Mutations in a nanobody directed at an Akanthomyces tetratricopeptide-like helical protein

The nanobody covers a largely helical surface of a tetratricopeptide-like protein from Akanthomyces, where leucines, alanines and aromatic rings lie among acidic and amide side chains, with a short loop at one edge. All structures and binding outcomes described here are computed predictions, not measurements.

Target sequence: MANDDFEVRERLEELEAVPTDERWEWIKTNDDDLVAGSADENPNPDWPAVVKLAEEMLTRIQVWPEFHFLEVGILRTKTKALREMRHPGAEKAKEIYNRKLLATPAGKAEAKERERKAVLAAAEKAAAGLDGYDTLEQLKWTENKLAEAQALTKAGKCDAALTILDGIIERFQHWPLIVDLFEANVYYEKSVAVKVLFGAHAAKEWDAKSKKTTEK

Starting nanobody sequence: QVQLVESGGGSVQAGGSLRLSCAASGSISSFYVMAWFRQAPGKGREGVAVIHKKKLYADAVKGRFTISQDNAKNTLYLQMNSLKPEDTAMYYCAATNPRFRAGAVRLSDLMDYWGQGTQVTVSS

A model of the two together, with the target as the first chain:
Amino acid sequence: MANDDFEVRERLEELEAVPTDERWEWIKTNDDDLVAGSADENPNPDWPAVVKLAEEMLTRIQVWPEFHFLEVGILRTKTKALREMRHPGAEKAKEIYNRKLLATPAGKAEAKERERKAVLAAAEKAAAGLDGYDTLEQLKWTENKLAEAQALTKAGKCDAALTILDGIIERFQHWPLIVDLFEANVYYEKSVAVKVLFGAHAAKEWDAKSKKTTEK
Amino acid sequence: QVQLVESGGGSVQAGGSLRLSCAASGSISSFYVMAWFRQAPGKGREGVAVIHKKKLYADAVKGRFTISQDNAKNTLYLQMNSLKPEDTAMYYCAATNPRFRAGAVRLSDLMDYWGQGTQVTVSS
């Protein structure tokens, strides 16, 4: 343990002493070799050699701060090589790579975009599943129900209108494109029915929701 | 004020194809929703295809019709393949910017701009 720490510290001190121009030459040569060795075009990759090179590069850039920008790419290549070898260390390498990637602006942007796509895909799946309707059928259903609720309100059957409107609102969590098209109109119709049944004060909440939705 | 002008309608045998175009006098990329509607004789106007964040299609035309837009030409398209006699209708292009109109209950009620329509007739 202490002997290993001494050897590691001594090696890092030797690397710190390497002149700047020699650092550049070494990095350029070995990064070119890493890229070539791990390229998809390489018909006979030597994955253990790729891992060994990546680890040596990571050691050197640890004390060569001008090359820290290479770290994420080297970790990605190391992770790929370990996965190709089916090495038991591949999952830990991936974990380290992902952590370092997320610390970069590019990695944060990509993670945010992936999350956005996952949310959209989940919403599309939910929208397709409720009532068995595709999105345009959901639109037709919503139009018919909203028209029915409006007619009931005009006929003074506001409790029946509210039941229909609440049924539409329940579907908002599952029908995101319908929300985008009709949310304000549904809240408006609910405010009208609530006003008839419970007075203007009770209707203010729903009228405000309608207005806030149109402002976003 | 935006004008929408449809073209590309006509008569075709069942199984044939037509491409409808909707030229806009202004930028179509600024619209909140663009859509194609159709109205067959004795029936109400119905949505056929909609662009709003993604492309949406009525079941009757899914897999046969494709909505698309070319922002550089300010043109909305409806590619209609494998046409059937029941596709016979007047086809309308429509667009809107406002997301809300008090009392509106149908998507068609929200549309600010409409073309004059183009007739599609599919013979058996």

Numbering is sequential along each chain and follows no antibody scheme. Mutations are always in the nanobody, and residues numbered above 130 belong to the target. In the starting design, which is the initial running best, CDR3 lies across the target helices bearing E143 and N185, CDR2 reaches T135, L177, D180 and L181, and CDR1 hydrogen-bonds to the backbone of D180.

Relative to the running best, K53->T/A104->G greatly weakens the predicted association. K53 forms a salt bridge with target D180, and the A104 backbone hydrogen-bonds to target N185. The mutant cannot be placed reliably on the target. Threonine removes the charge and glycine may loosen CDR3, so either could be responsible.

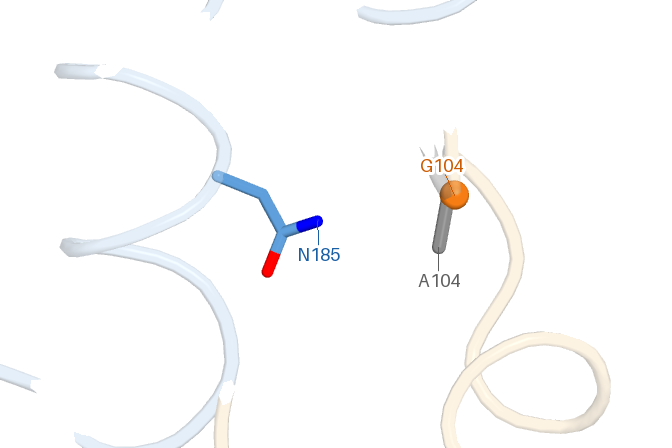
A104->G beside target N185, with the old side chain in gray, the new in orange and target residues in blue. The close-ups each come from a single predicted structure, whose polar contacts are dashed; the description keeps to bonds found in a majority of the models.

Modelling F100->L/A104->L suggests much poorer binding. The F100 ring rests against target A184, N185, Y188 and T214, and leucine probably covers that patch less fully. The second leucine adds bulk beside the backbone bond to N185. No dependable complex emerges to distinguish these effects.

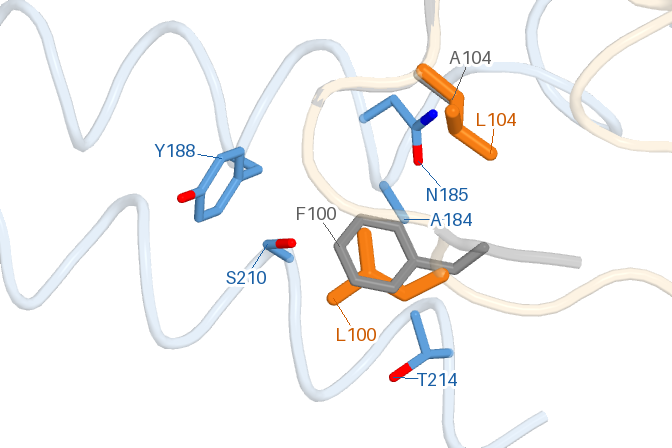
F100->L/A104->L with target A184, N185, Y188, S210 and T214.

The Y57->R/G103->L mutant looks like a step backward in predicted binding. Y57 grazes target L136, whereas arginine finds no lasting partner. L103 keeps the backbone hydrogen bond to target Q150, but the nanobody shifts: V33 replaces H52 against L181, and the salt bridges from K53 to D180 and K62 to D134 disappear. These losses may explain the decline.

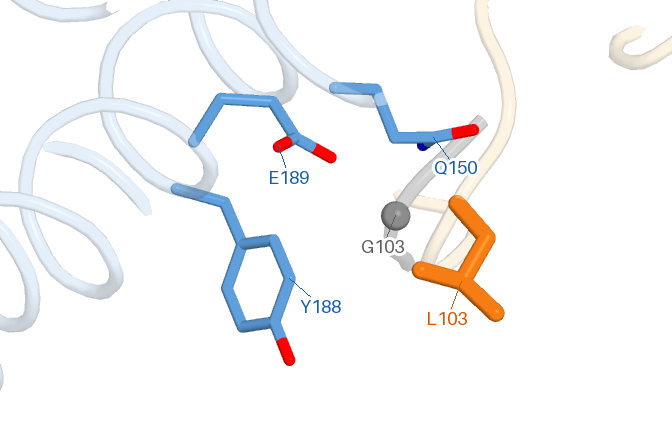
G103->L with target Q150, Y188 and E189.

Compared with the running best, S108->D weakens the modelled association. S108, in CDR3, has no consistent contact with the target, and the mutant's placement is uncertain, so contacts do not explain the result. An added negative charge may be unwelcome near this acidic surface.

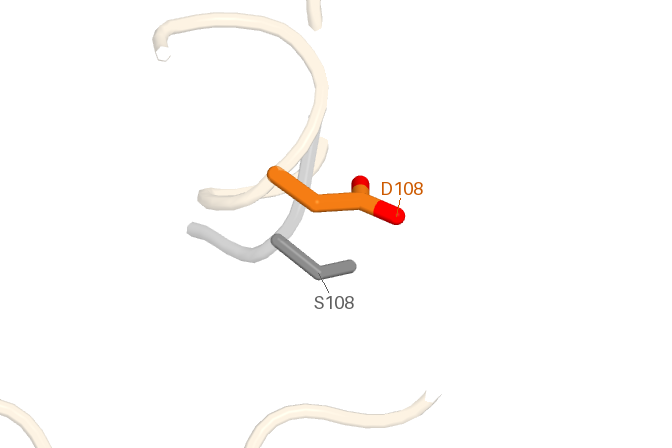
S108->D, with no target residue close enough to be drawn.

Predictions for V105->L/S108->Y point to much poorer binding, with no well-defined complex. V105 sits against target L146, A147 and Q150, where the longer leucine may fit badly. Tyrosine meanwhile puts a large ring in place of a serine that has no regular target partner.

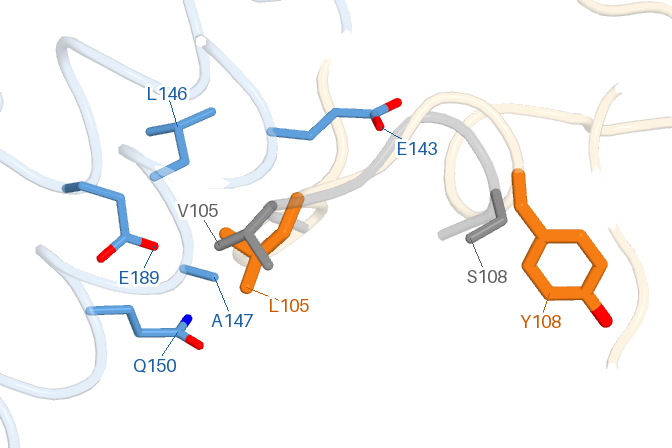
V105->L/S108->Y with target E143, L146, A147, Q150 and E189.

On its own, S108->Y appears to be a setback for predicted binding and again leaves the placement unresolved. No lost serine contact accounts for this. The decline is smaller than for the preceding pair, which suggests that V105->L adds a cost of its own there.

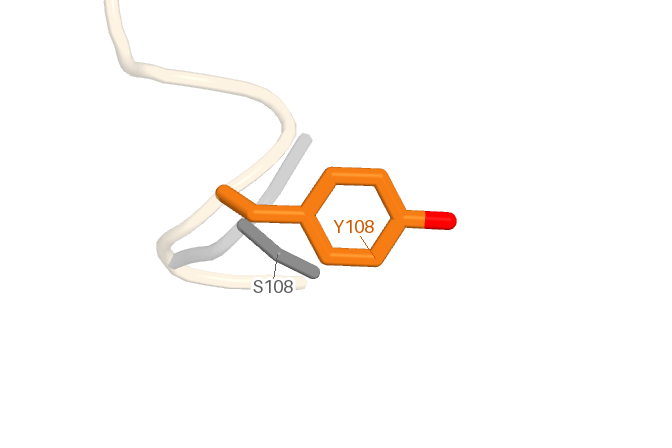
S108->Y, with no target residue within drawing distance.

Against the running best, V105->W/R106->N weakens the computed association. R106 lies along target E143, forms a salt bridge with it and hydrogen-bonds to N144. Asparagine is shorter and uncharged, while tryptophan may crowd the valine's site by L146 and A147. Both explanations are tentative without a reliable mutant complex.

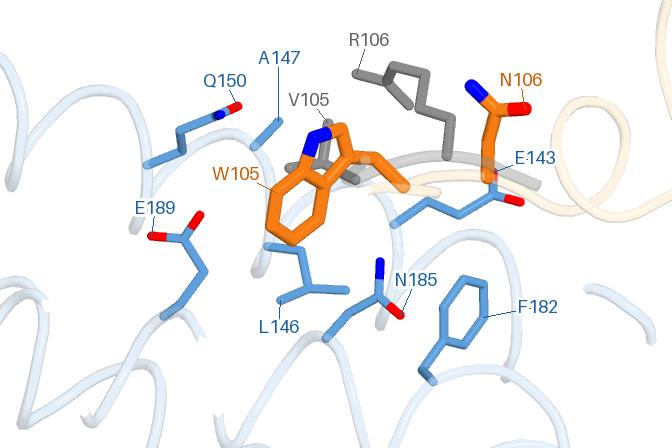
V105->W/R106->N with target E143, L146, A147, Q150, F182, N185 and E189.

Modelling L56->I/G103->T indicates far poorer binding and gives no settled orientation. In the running best, L56 touches target T135 and the G103 backbone bonds to Q150. Both replacements branch next to the backbone, which could restrict the loops, particularly where glycine is lost.

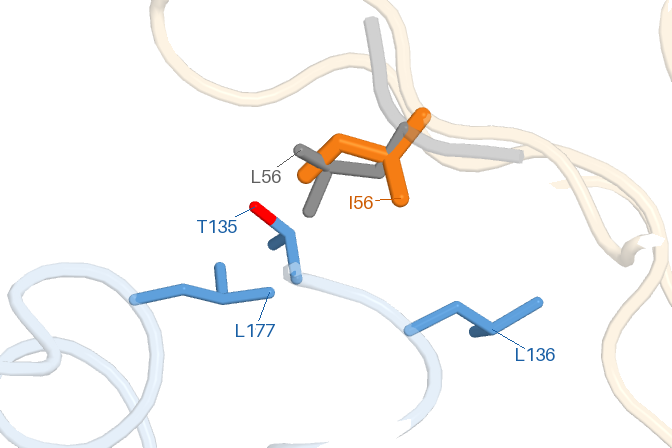
L56->I with target T135, L136 and L177.

The V105->T/R106->Y mutant looks about even in predicted binding and is not carried forward. Threonine, close to valine in shape, stays against target L146 and A147 and adds a hydrogen bond to Q150. Tyrosine still leans on E143 but gives up the salt bridge and the bond to N144. Elsewhere, L56 meets target L136 and D59 meets E137, so gains may offset losses.

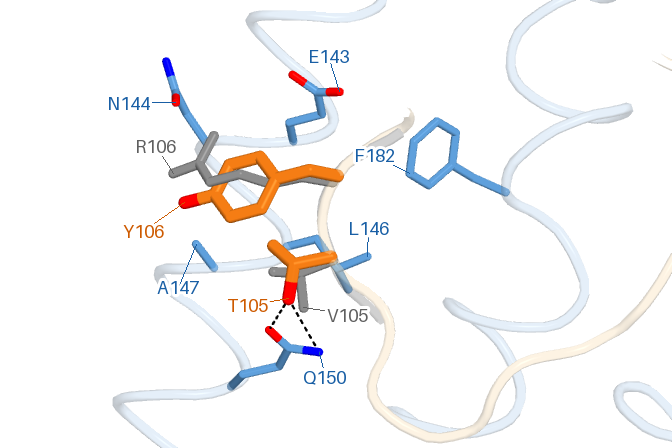
V105->T/R106->Y with target E143, N144, L146, A147, Q150 and F182.

Relative to the running best, H52->W/F100->G sharply weakens the predicted association, and no trustworthy complex results. H52 fits against target D180 and L181, where tryptophan may be too large. Glycine removes the entire side chain with which F100 covers A184, N185, Y188 and T214.

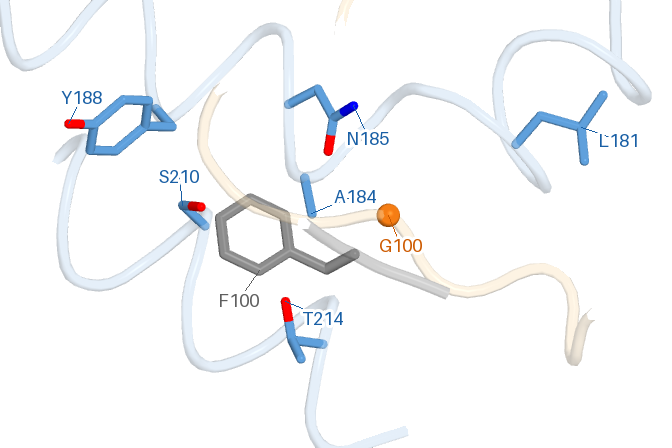
F100->G with target L181, A184, N185, Y188, S210 and T214.

The calculation for Y32->F/V105->F suggests poorer binding. Lacking the hydroxyl, F32 touches target D180 but no longer hydrogen-bonds to its backbone. F105 keeps L146 and Q150 and trades A147 for E189. New contacts form (V50 with L136, and hydrogen bonds from H52 to D180 and D59 to E137), but apparently do not compensate, as H52 also leaves L181, L56 leaves T135 and K62 loses its salt bridge to D134.

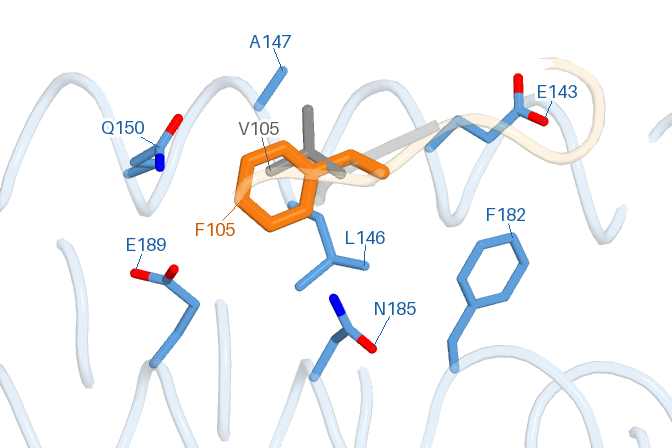
V105->F with target E143, L146, A147, Q150, F182, N185 and E189.

The L56->M/R99->K mutant looks like an improvement in predicted binding and becomes the running best. Where L56 touches target T135, the longer, flexible methionine reaches L136 and L177, two nonpolar partners well suited to it. K99 keeps arginine's hydrogen bond to the backbone of target K216, and the salt bridge from K62 to D134 is lost. The new hydrophobic contacts are a plausible source of the gain, although neither mutation is tested alone.

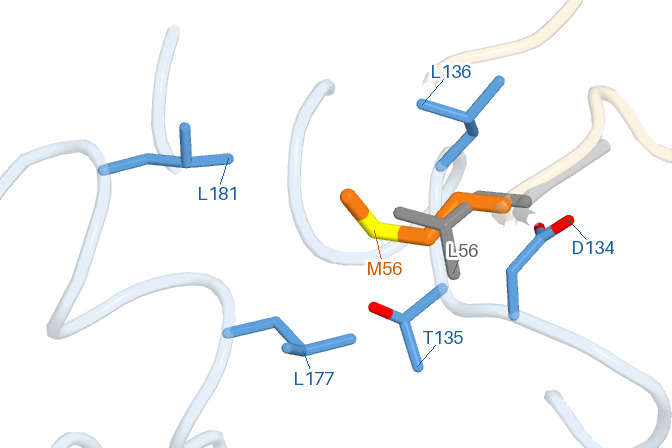
L56->M with target D134, T135, L136, L177 and L181.

Added to this running best, L110->K strengthens the predicted association and is carried forward. L110 only brushes target L181 and N185. Lysine lies against F182 and hydrogen-bonds to both N185 and the L181 backbone. It seems to suit this mixed site by offering a hydrocarbon stem to the aromatic ring and an amino group to the nearby oxygens.

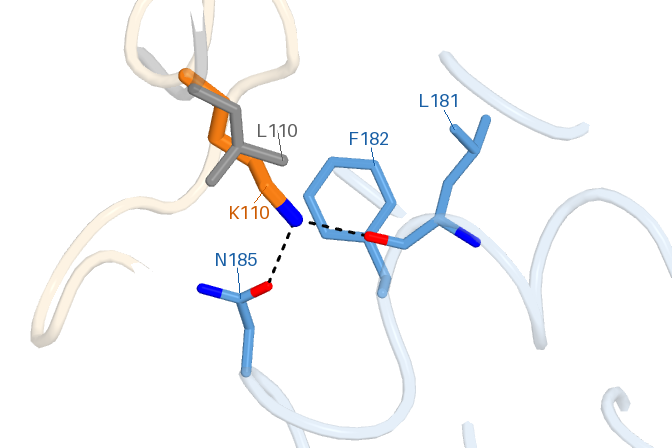
L110->K with target L181, F182 and N185.

Modelling G103->S/R106->L suggests much poorer binding, and the mutant's position is uncertain. Serine may constrain the backbone that bonds to target Q150, while leucine cannot reproduce arginine's polar contacts with E143 and N144. The earlier mutant containing R106->Y loses those contacts without a net penalty, so their absence may not be the whole explanation.

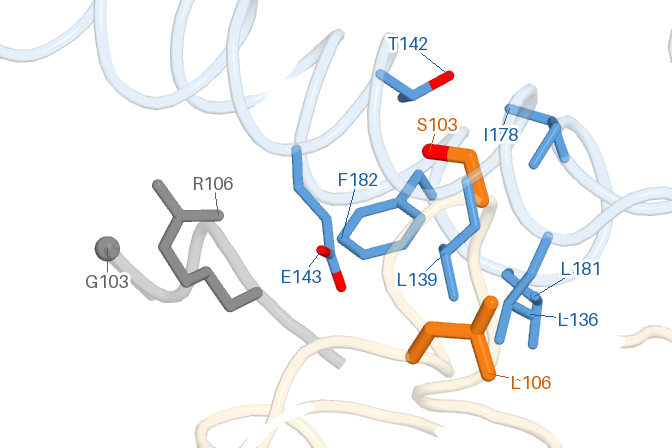
G103->S/R106->L laid onto the earlier design's pose, with target L136, L139, T142, E143, I178, L181 and F182.

The K53->R mutant appears level with the running best in predicted binding and is not retained. Lysine lies against target L177 and D180 and forms a salt bridge with the latter. Arginine is less closely seated on D180 but preserves the bridge and the L177 contact, suggesting that either long, positive side chain serves.

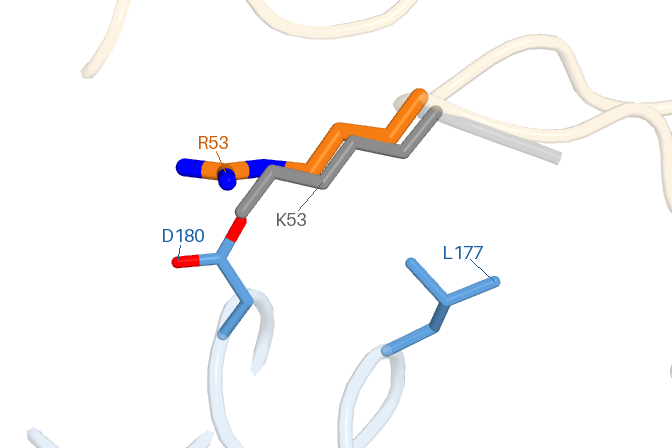
K53->R with target L177 and D180.

Relative to the running best, V33->P/A104->V leaves the computed association essentially unchanged and is not adopted. Proline settles against target L181, which V33 only skims, and V104 keeps the backbone hydrogen bond to N185, an interaction that needs no particular side chain. L107 gains contact with target F182 while K53 loses L177, changes that may roughly cancel.

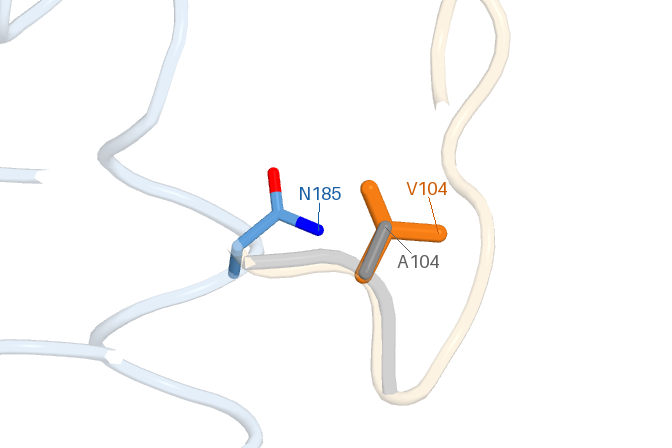
A104->V with target N185.

Predictions for F100->I/R106->L indicate far poorer binding, with no reliable arrangement of the two chains. Isoleucine lacks the flat ring that spans target A184, N185, Y188 and T214, and leucine lacks the charge that pairs with E143. Two CDR3 contacts are probably compromised at once, in unknown proportions.

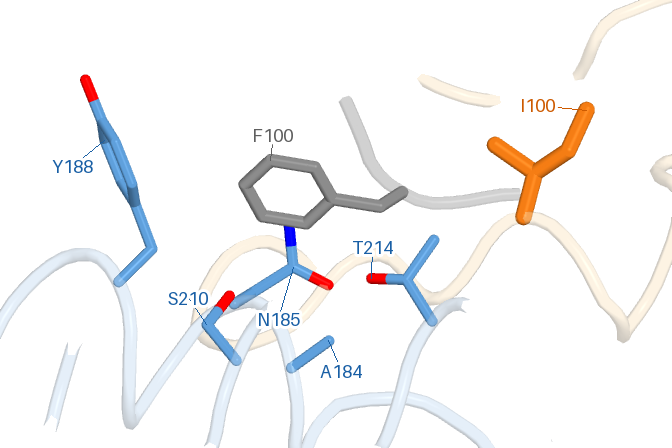
F100->I laid onto the earlier design's pose, with target A184, N185, Y188, S210 and T214.

The best design overall carries L56->M/R99->K/L110->K. It is predicted to bind far better than the starting nanobody, and its interface is modelled with moderate confidence.

Final nanobody sequence: QVQLVESGGGSVQAGGSLRLSCAASGSISSFYVMAWFRQAPGKGREGVAVIHKKKMYADAVKGRFTISQDNAKNTLYLQMNSLKPEDTAMYYCAATNPKFRAGAVRLSDKMDYWGQGTQVTVSS

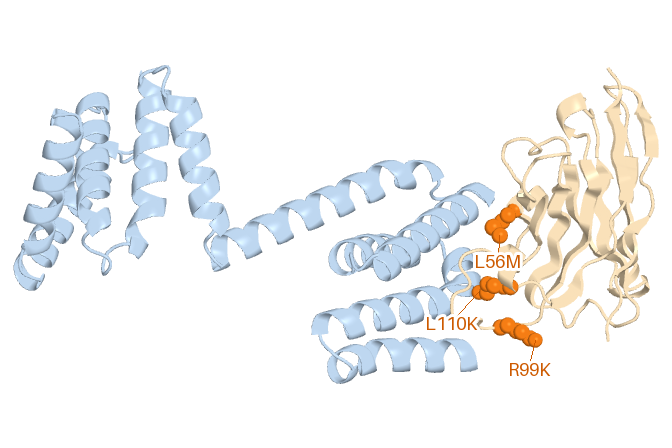
The whole final complex, with the target in pale blue, the nanobody in pale orange and side chains that differ from the start as orange spheres.

The predictions favor a CDR3 that combines close nonpolar contact with backbone hydrogen bonds, from R101 and A104 to target N185, G103 to Q150 and L107 to E143. The preferred side chains are an aromatic ring at 100 against Y188 and T214, glycine at 103, a compact residue such as valine or threonine at 105, and arginine at 106 facing E143, although tyrosine is tolerated there alongside T105. These preferences are inferred from paired mutations. The clearest single result supports lysine at 110, which engages target L181, F182 and N185 together.

In the other loops, the predictions favor a flexible hydrophobic residue at 56 that reaches target L136 and L177, lysine or arginine at 53 opposite D180, and retention of H52 and the Y32 hydroxyl beside that same aspartate. They argue against replacing F100 or G103, enlarging V105, placing leucine at 106, and substituting aspartate or tyrosine for S108, even though that serine makes no lasting contact with the target.